Researcher: The target is the Ypjf toxin protein from Enterobacterales: MDTTAIREYQKIAAFLLEKHFGLTLNDTNLHDDAVVQALVELNVPVFEAINQLVEKYHLDRIDQNAWSPRSPLLTASHFMVAVLETVPENVQLVRSDETGDRPNQH
The starting nanobody, numbered sequentially along its chain, is: QLQLVESGGGLVQAGGSLRLSCTASGSTKLSGWFRQGPGKEREFVAYIMSNSNGGYYADSVKGRFTISRDNAKNTLYLQMNSLKSEDTAVYYCAAVYDLDGELGKVWGKGTRVTVSS

A model of the two together, with the target as the first chain:
């Protein structure tokens, strides 16, 4: 079980669901760690997993205007915007004090 | 300390080809290319997962650009064929890495590609 990979997947999914569909993670089966673990193991991109929900439930985008009727489906571009918005930027990752006496995990 | 170094940019005539490289100082989970043309916003070009052989592309480059990686060398590549003047941009390598269960991102300094007509 890779709970870190599950949480990362869910963080990106939550951003995309909220931004493009006005949904939360809990509104979908992507809140379920077992569902997400299977998607991670199959290397299904987050945007493709969401597109399956869009097609199954006929979800409507909340961020499209009437002047440009487009597919409700997400693309690799939307995914990369989500990554840029959810993952913090680090210029340098030298953390010498991180090798000291850290609290032990349970 | 994760660092990205791009190379391979330059001046090329329309219809030509270039290969960009990006070498990381450590392992990444996801890496990709972005570009910023003159007076334009930075835009996504392509990405690839470290555990996958398939890349994902912006529509504007599909069929012309190919992203690939060599995990043993921590190196990301972008093969750019059939170049057009609208491909003129500074190309940035970007990566996502995992530090003790937390994701971080890092950008390269960019490499300039100029496509002359």

Modeller: None of these binders has been made or tested, so every structure and outcome here is computed rather than measured.

Researcher: Does K to I at binder position 105 reduce binding to the target?

Modeller: Yes, it greatly reduces predicted binding. K105 lies against target L84, V87, P88 and E89, where a helix runs into a loop, and hydrogen bonds to the backbone there. With isoleucine, the binder has no reliable placement. A short, branched side chain probably cannot replace lysine's reach and polar tip. The starting design remains the template, the best so far, on which each mutation is made.

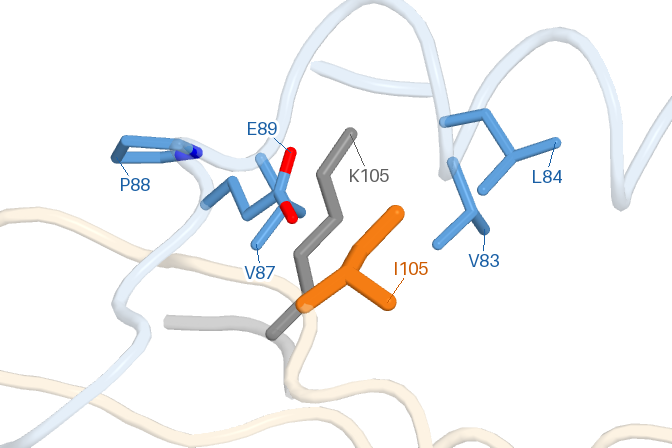
K to I at position 105, laid onto the earlier pose, with the old side chain gray, the new one orange, and target L84, V87, P88 and E89 blue. The close-ups each come from a single predicted structure, whose polar contacts are dashed; some don't hold up in repeat predictions, and the text doesn't count them.

Researcher: How do L to Y at position 99 and G to P at position 104 together change binding?

Modeller: They erode predicted binding severely, so neither is kept. Binder L99 has no stable contact, G104 only grazes target V87 and P88, and the variant cannot be placed with confidence. Proline may distort the backbone beside binder K105, but the two effects cannot be separated.

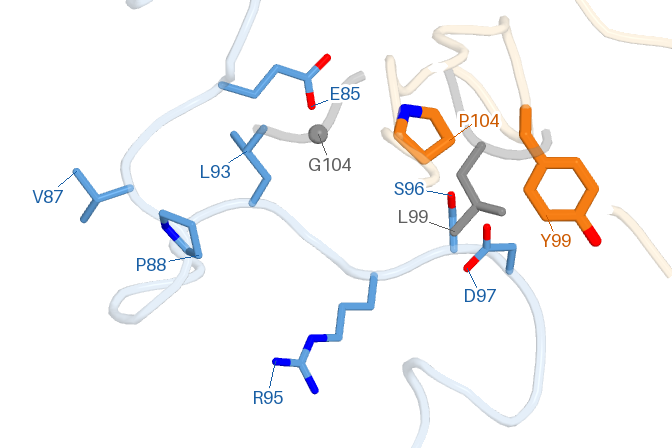
L to Y at position 99 and G to P at position 104, with target residues including V87, P88 and L93.

Researcher: Weaker or stronger: the binder with L to I at position 30 and G to Y at position 104?

Modeller: Stronger in the prediction, and this becomes the template. Binder residue 30 shifts along a hydrophobic helix face, from target F79 and M80 to M80 and V83. Y104 rests against target P88 and N90, although binder K105 loses its hydrogen bonds to the backbone of V87 and N90. Aromatic rings often pack well on proline, but neither mutation can take the credit alone.

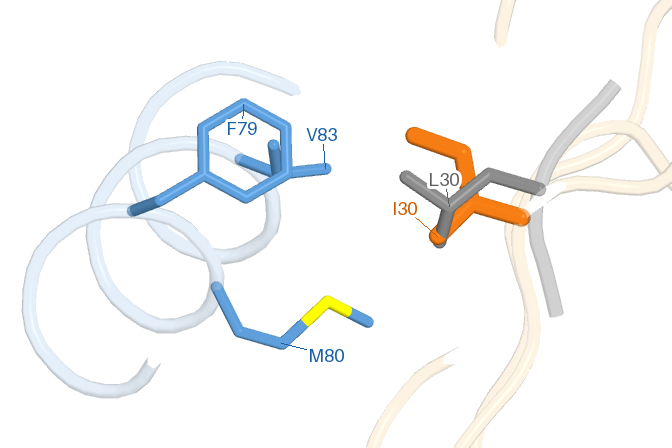
L to I at position 30, with target F79, M80 and V83.

Researcher: Is Y to N at position 104 bad news for binding?

Modeller: Yes, modelled binding suffers. Where tyrosine covers target P88 and N90, asparagine only brushes the loop from V87 to N90. It probably offers too little surface, and Y104 stays.

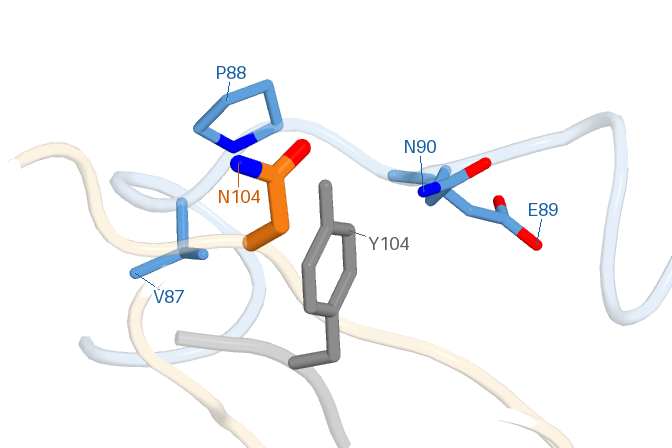
Y to N at position 104, with target V87, P88, E89 and N90.

Researcher: After V to G at position 96, does the binder attach better than before?

Modeller: No, it is predicted to attach far less well, with no dependable pose. Binder V96 only skims target V83 and V87, so its contacts do not explain a loss this large. Valine may brace the binder's own loop, which glycine would loosen. V96 is retained.

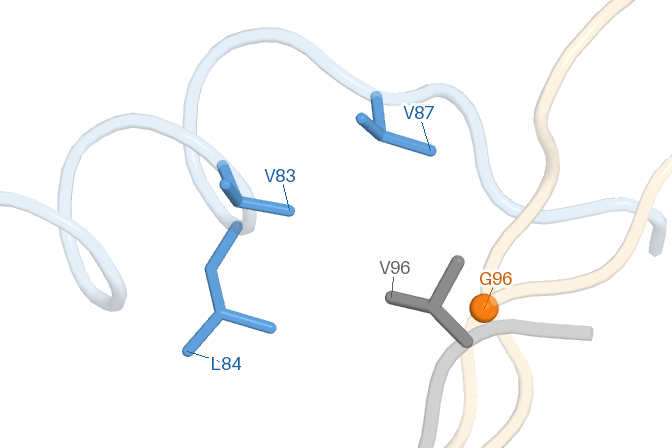
V to G at position 96, with target V83, L84 and V87.

Researcher: Does Y to I at position 47 reduce binding?

Modeller: Yes, predicted binding falls sharply. Binder Y47 sits on target A76, F79 and M80, while the isoleucine variant finds no convincing position. This helical patch seems to suit tyrosine's flat ring much better than a short, branched chain. The template keeps Y47.

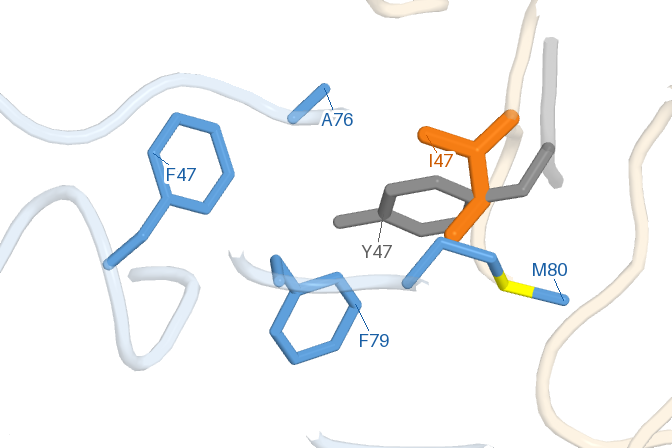
Y to I at position 47, with target F47, A76, F79 and M80.

Researcher: Briefly, how does Y to S at position 104 change binding?

Modeller: It erodes computed binding. Serine trades the packing on target P88 and N90 for hydrogen bonds to their backbone. Binder Y97 gains contact with target N90, K105 regains its bond to the V87 backbone, and I30 exchanges target V83 for F79. These gains apparently do not make up for the ring, so Y104 stays.

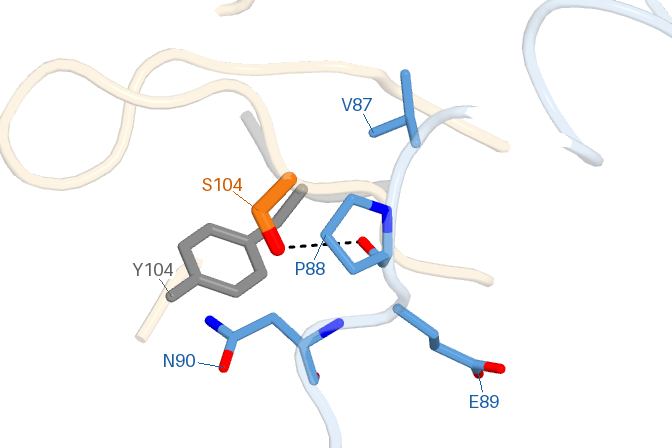
Y to S at position 104, with target V87, P88, E89 and N90.

Researcher: Weaker or stronger with Y to M at position 47?

Modeller: Weaker, as modelled, though a milder loss than with isoleucine. Methionine still reaches target F79 and M80 but gives up A76. Its flexible chain seems to fill only part of the ring's space. The template is unchanged.

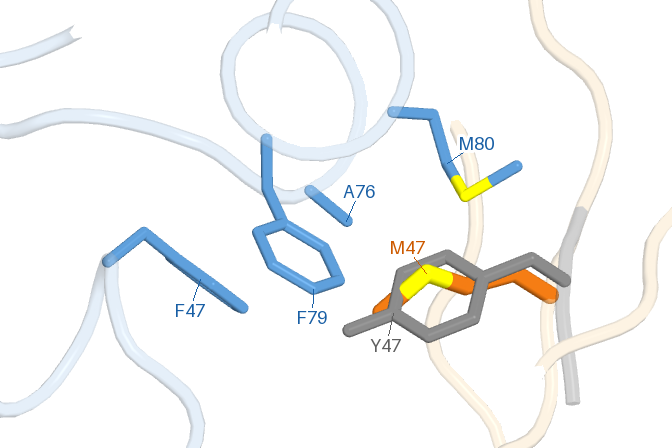
Y to M at position 47, with target F47, A76, F79 and M80.

Researcher: Is Y to H at position 104 bad news?

Modeller: Yes, binding is expected to suffer. Histidine merely grazes the target loop where tyrosine packs. Binder I30 also loses target M80 and V83 while gaining F79, and binder Y97 and K105 pick up contacts with target N90. A smaller, more polar ring appears to be a poor substitute, and Y104 remains.

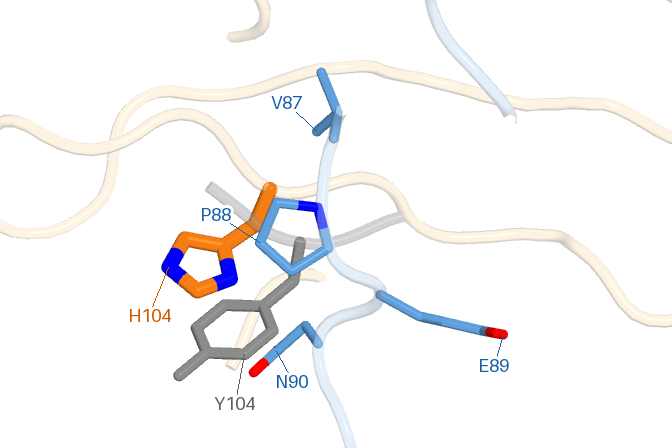
Y to H at position 104, with target V87, P88, E89 and N90.

Researcher: On the template carrying I30 and Y104, does K to I at position 105 make the binder attach better?

Modeller: No, predicted attachment is much poorer, as in the first round. Here lysine hydrogen bonds to the backbone of target L84, pairs backbone to backbone with P88, and packs along L84, V87, P88 and E89. Isoleucine again leaves no trustworthy pose, so K105 is kept.

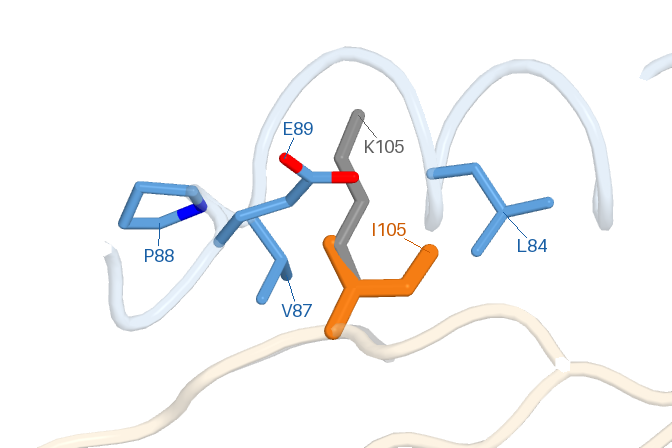
K to I at position 105, laid onto the earlier pose, with target L84, V87, P88 and E89.

Researcher: Does G to R at position 54 reduce binding?

Modeller: No, it increases predicted binding. Glycine makes no lasting contact, whereas arginine forms a salt bridge with E48 on a target helix. Its long, positive side chain probably helps by reaching a charge that glycine cannot. R54 joins the template.

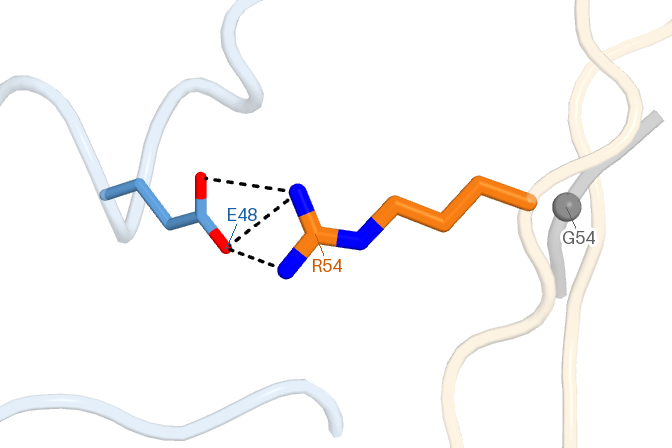
G to R at position 54, with target E48.

Researcher: How does D to R at position 98 change binding?

Modeller: It boosts modelled binding greatly. Binder D98 puts a negative charge close to target E8, and arginine forms a salt bridge there instead, alongside the one from binder K29. The gain plausibly comes from both removing a repulsion and adding an attraction. R98 is carried forward.

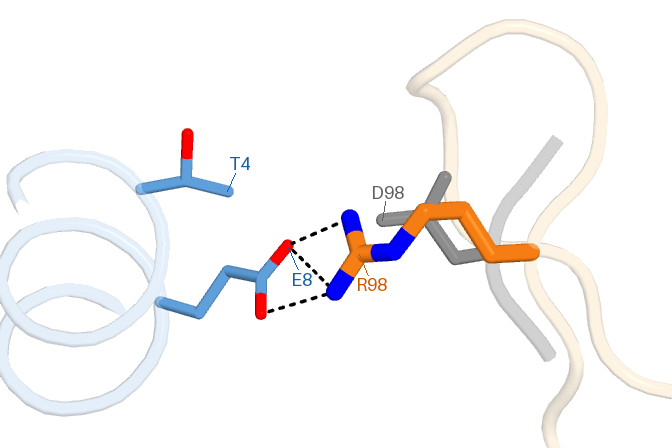
D to R at position 98, with target T4 and E8.

Researcher: Weaker or stronger: the binder with M to R at position 49?

Modeller: Weaker, by prediction. Binder M49 has no consistent contact, and arginine only brushes target N43, P45 and F79, while binder I30 slips from target V83 to F79. The new charge finds no acidic partner, though these light contacts do not settle the cause. M49 stays.

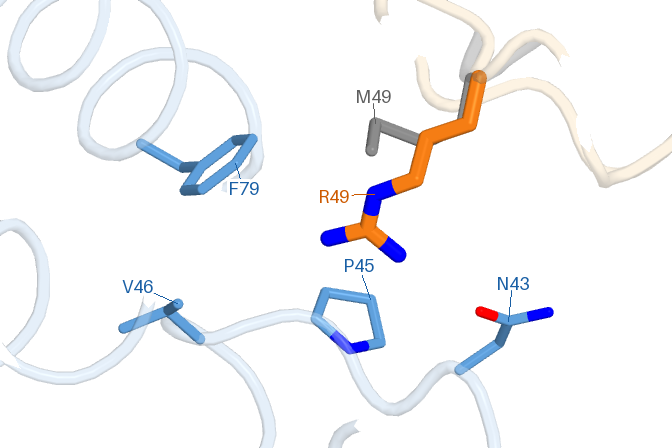
M to R at position 49, with target N43, P45, V46 and F79.

Researcher: Is K to Y at position 105 bad news for binding?

Modeller: Yes, predicted binding suffers badly. The binder adopts a different pose, with tyrosine against target S77, V81 and P103 and hydrogen bonded to the S77 backbone. Like isoleucine, it seems unable to reproduce lysine's fit around target L84 and P88. The template keeps K105.

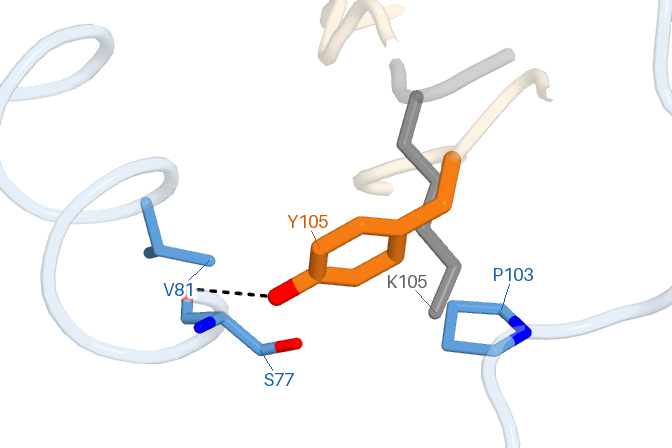
K to Y at position 105, with the old binder laid onto the new pose and target S77, V81 and P103.

Researcher: After M to Y at position 49 and R to K at position 54, does the binder attach better?

Modeller: No, it attaches less well in the model, and neither mutation is kept. Y49 hardly reaches target F79, K54 retains only a faint contact with target E48 in place of the salt bridge, and binder I30 loses target V83. Lysine's shorter reach may matter, but this round does not isolate it.

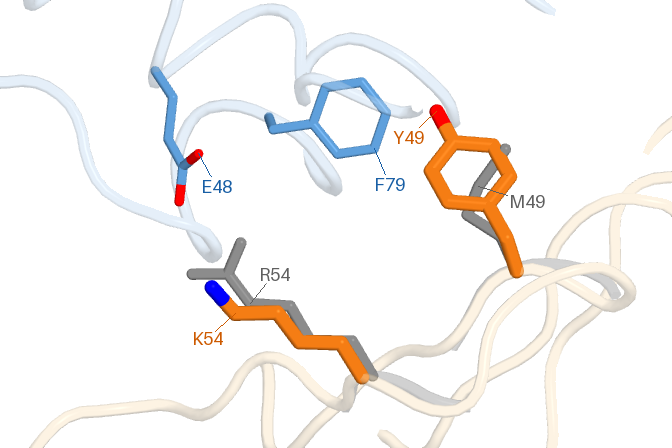
M to Y at position 49 and R to K at position 54, with target E48 and F79.

Researcher: Does Y to W at position 47 reduce binding?

Modeller: Yes, computed binding drops steeply. Tryptophan keeps target A76, F79 and M80, adds P45 and F47, and hydrogen bonds to the A76 backbone. Binder Y56 also gains target A76, and I30 swaps target V83 for F79. These contacts do not explain the loss, although the larger ring may strain the surrounding fit. Y47 remains.

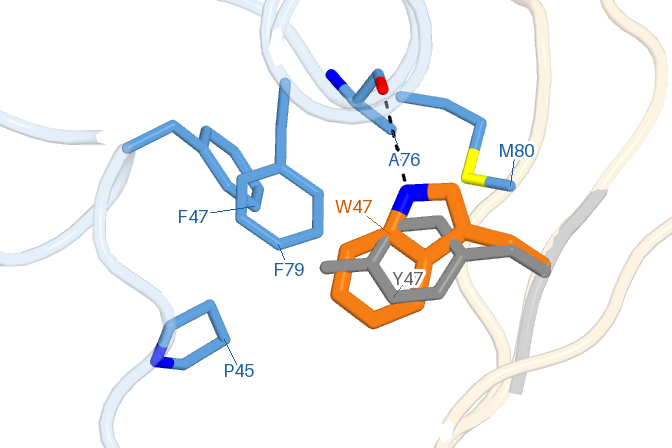
Y to W at position 47, with target P45, F47, A76, F79 and M80.

Researcher: What do R to K at position 98 and L to F at position 103 do to binding?

Modeller: They erode predicted binding heavily, so the template stands. Target E8 loses its salt bridges with both binder residues, 98 and 29, and K98 only skims target T4. F103 lies against target E8, as leucine does. The lost charge pairs are a likely cause, but either mutation could be responsible.

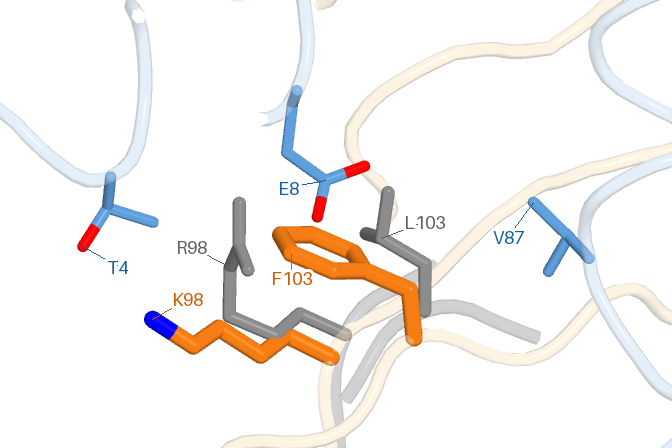
R to K at position 98 and L to F at position 103, with target T4, E8 and V87.

Researcher: Weaker or stronger with Y to V at position 56?

Modeller: Far weaker in the prediction. Binder Y56 nestles against target P45 and F47, both good partners for an aromatic ring. Valine only grazes target A76 and is probably too short to replace that packing. Binder L103 gains contact with target V87, evidently without compensating. Y56 stays.

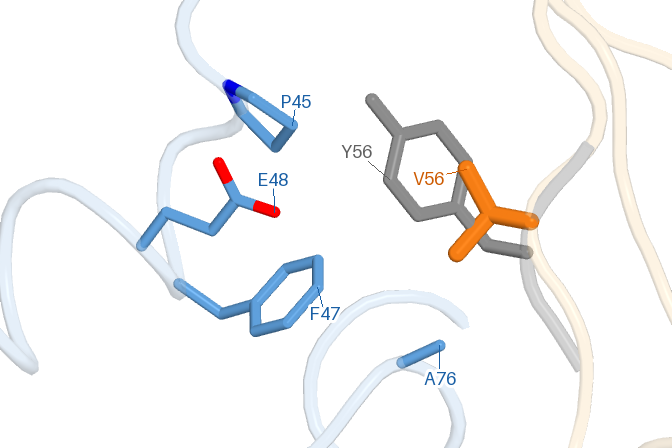
Y to V at position 56, with target P45, F47, E48 and A76.

Researcher: Which design ranks highest overall?

Modeller: The one carrying I30, R54, R98 and Y104, which has a confidently modelled interface and is predicted to bind far better than the start: QLQLVESGGGLVQAGGSLRLSCTASGSTKISGWFRQGPGKEREFVAYIMSNSNRGYYADSVKGRFTISRDNAKNTLYLQMNSLKSEDTAVYYCAAVYRLDGELYKVWGKGTRVTVSS

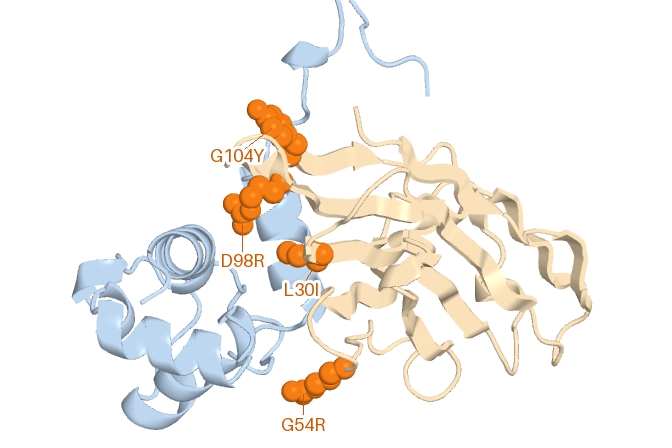
The whole final complex, with the target pale blue, the binder pale orange, and side chains that differ from the start as orange spheres.

Researcher: What does this target want from a binder?

Modeller: The predictions favor hydrophobic cover for the target's helical face from A76 to L84, supplied by binder I30, F34, F44, Y47 and W107. Of these, only position 47 is varied alone, and tyrosine beats isoleucine, methionine and tryptophan. Tyrosine is also favored at 56, against target P45 and F47, and at 104, against target P88 and N90. Position 105 prefers lysine, which combines packing with hydrogen bonding to the target backbone. The target's acidic residues favor positive partners, with binder R54 at E48, and binder R98 and K29 at E8.

The predictions argue against a negative charge near target E8, smaller polar residues at binder position 104, isoleucine or tyrosine at 105, valine at 56, glycine at 96 and an unpaired arginine at 49. They also caution against judging a side chain by its contacts alone, since tryptophan at 47 touches more of the target and fares much worse.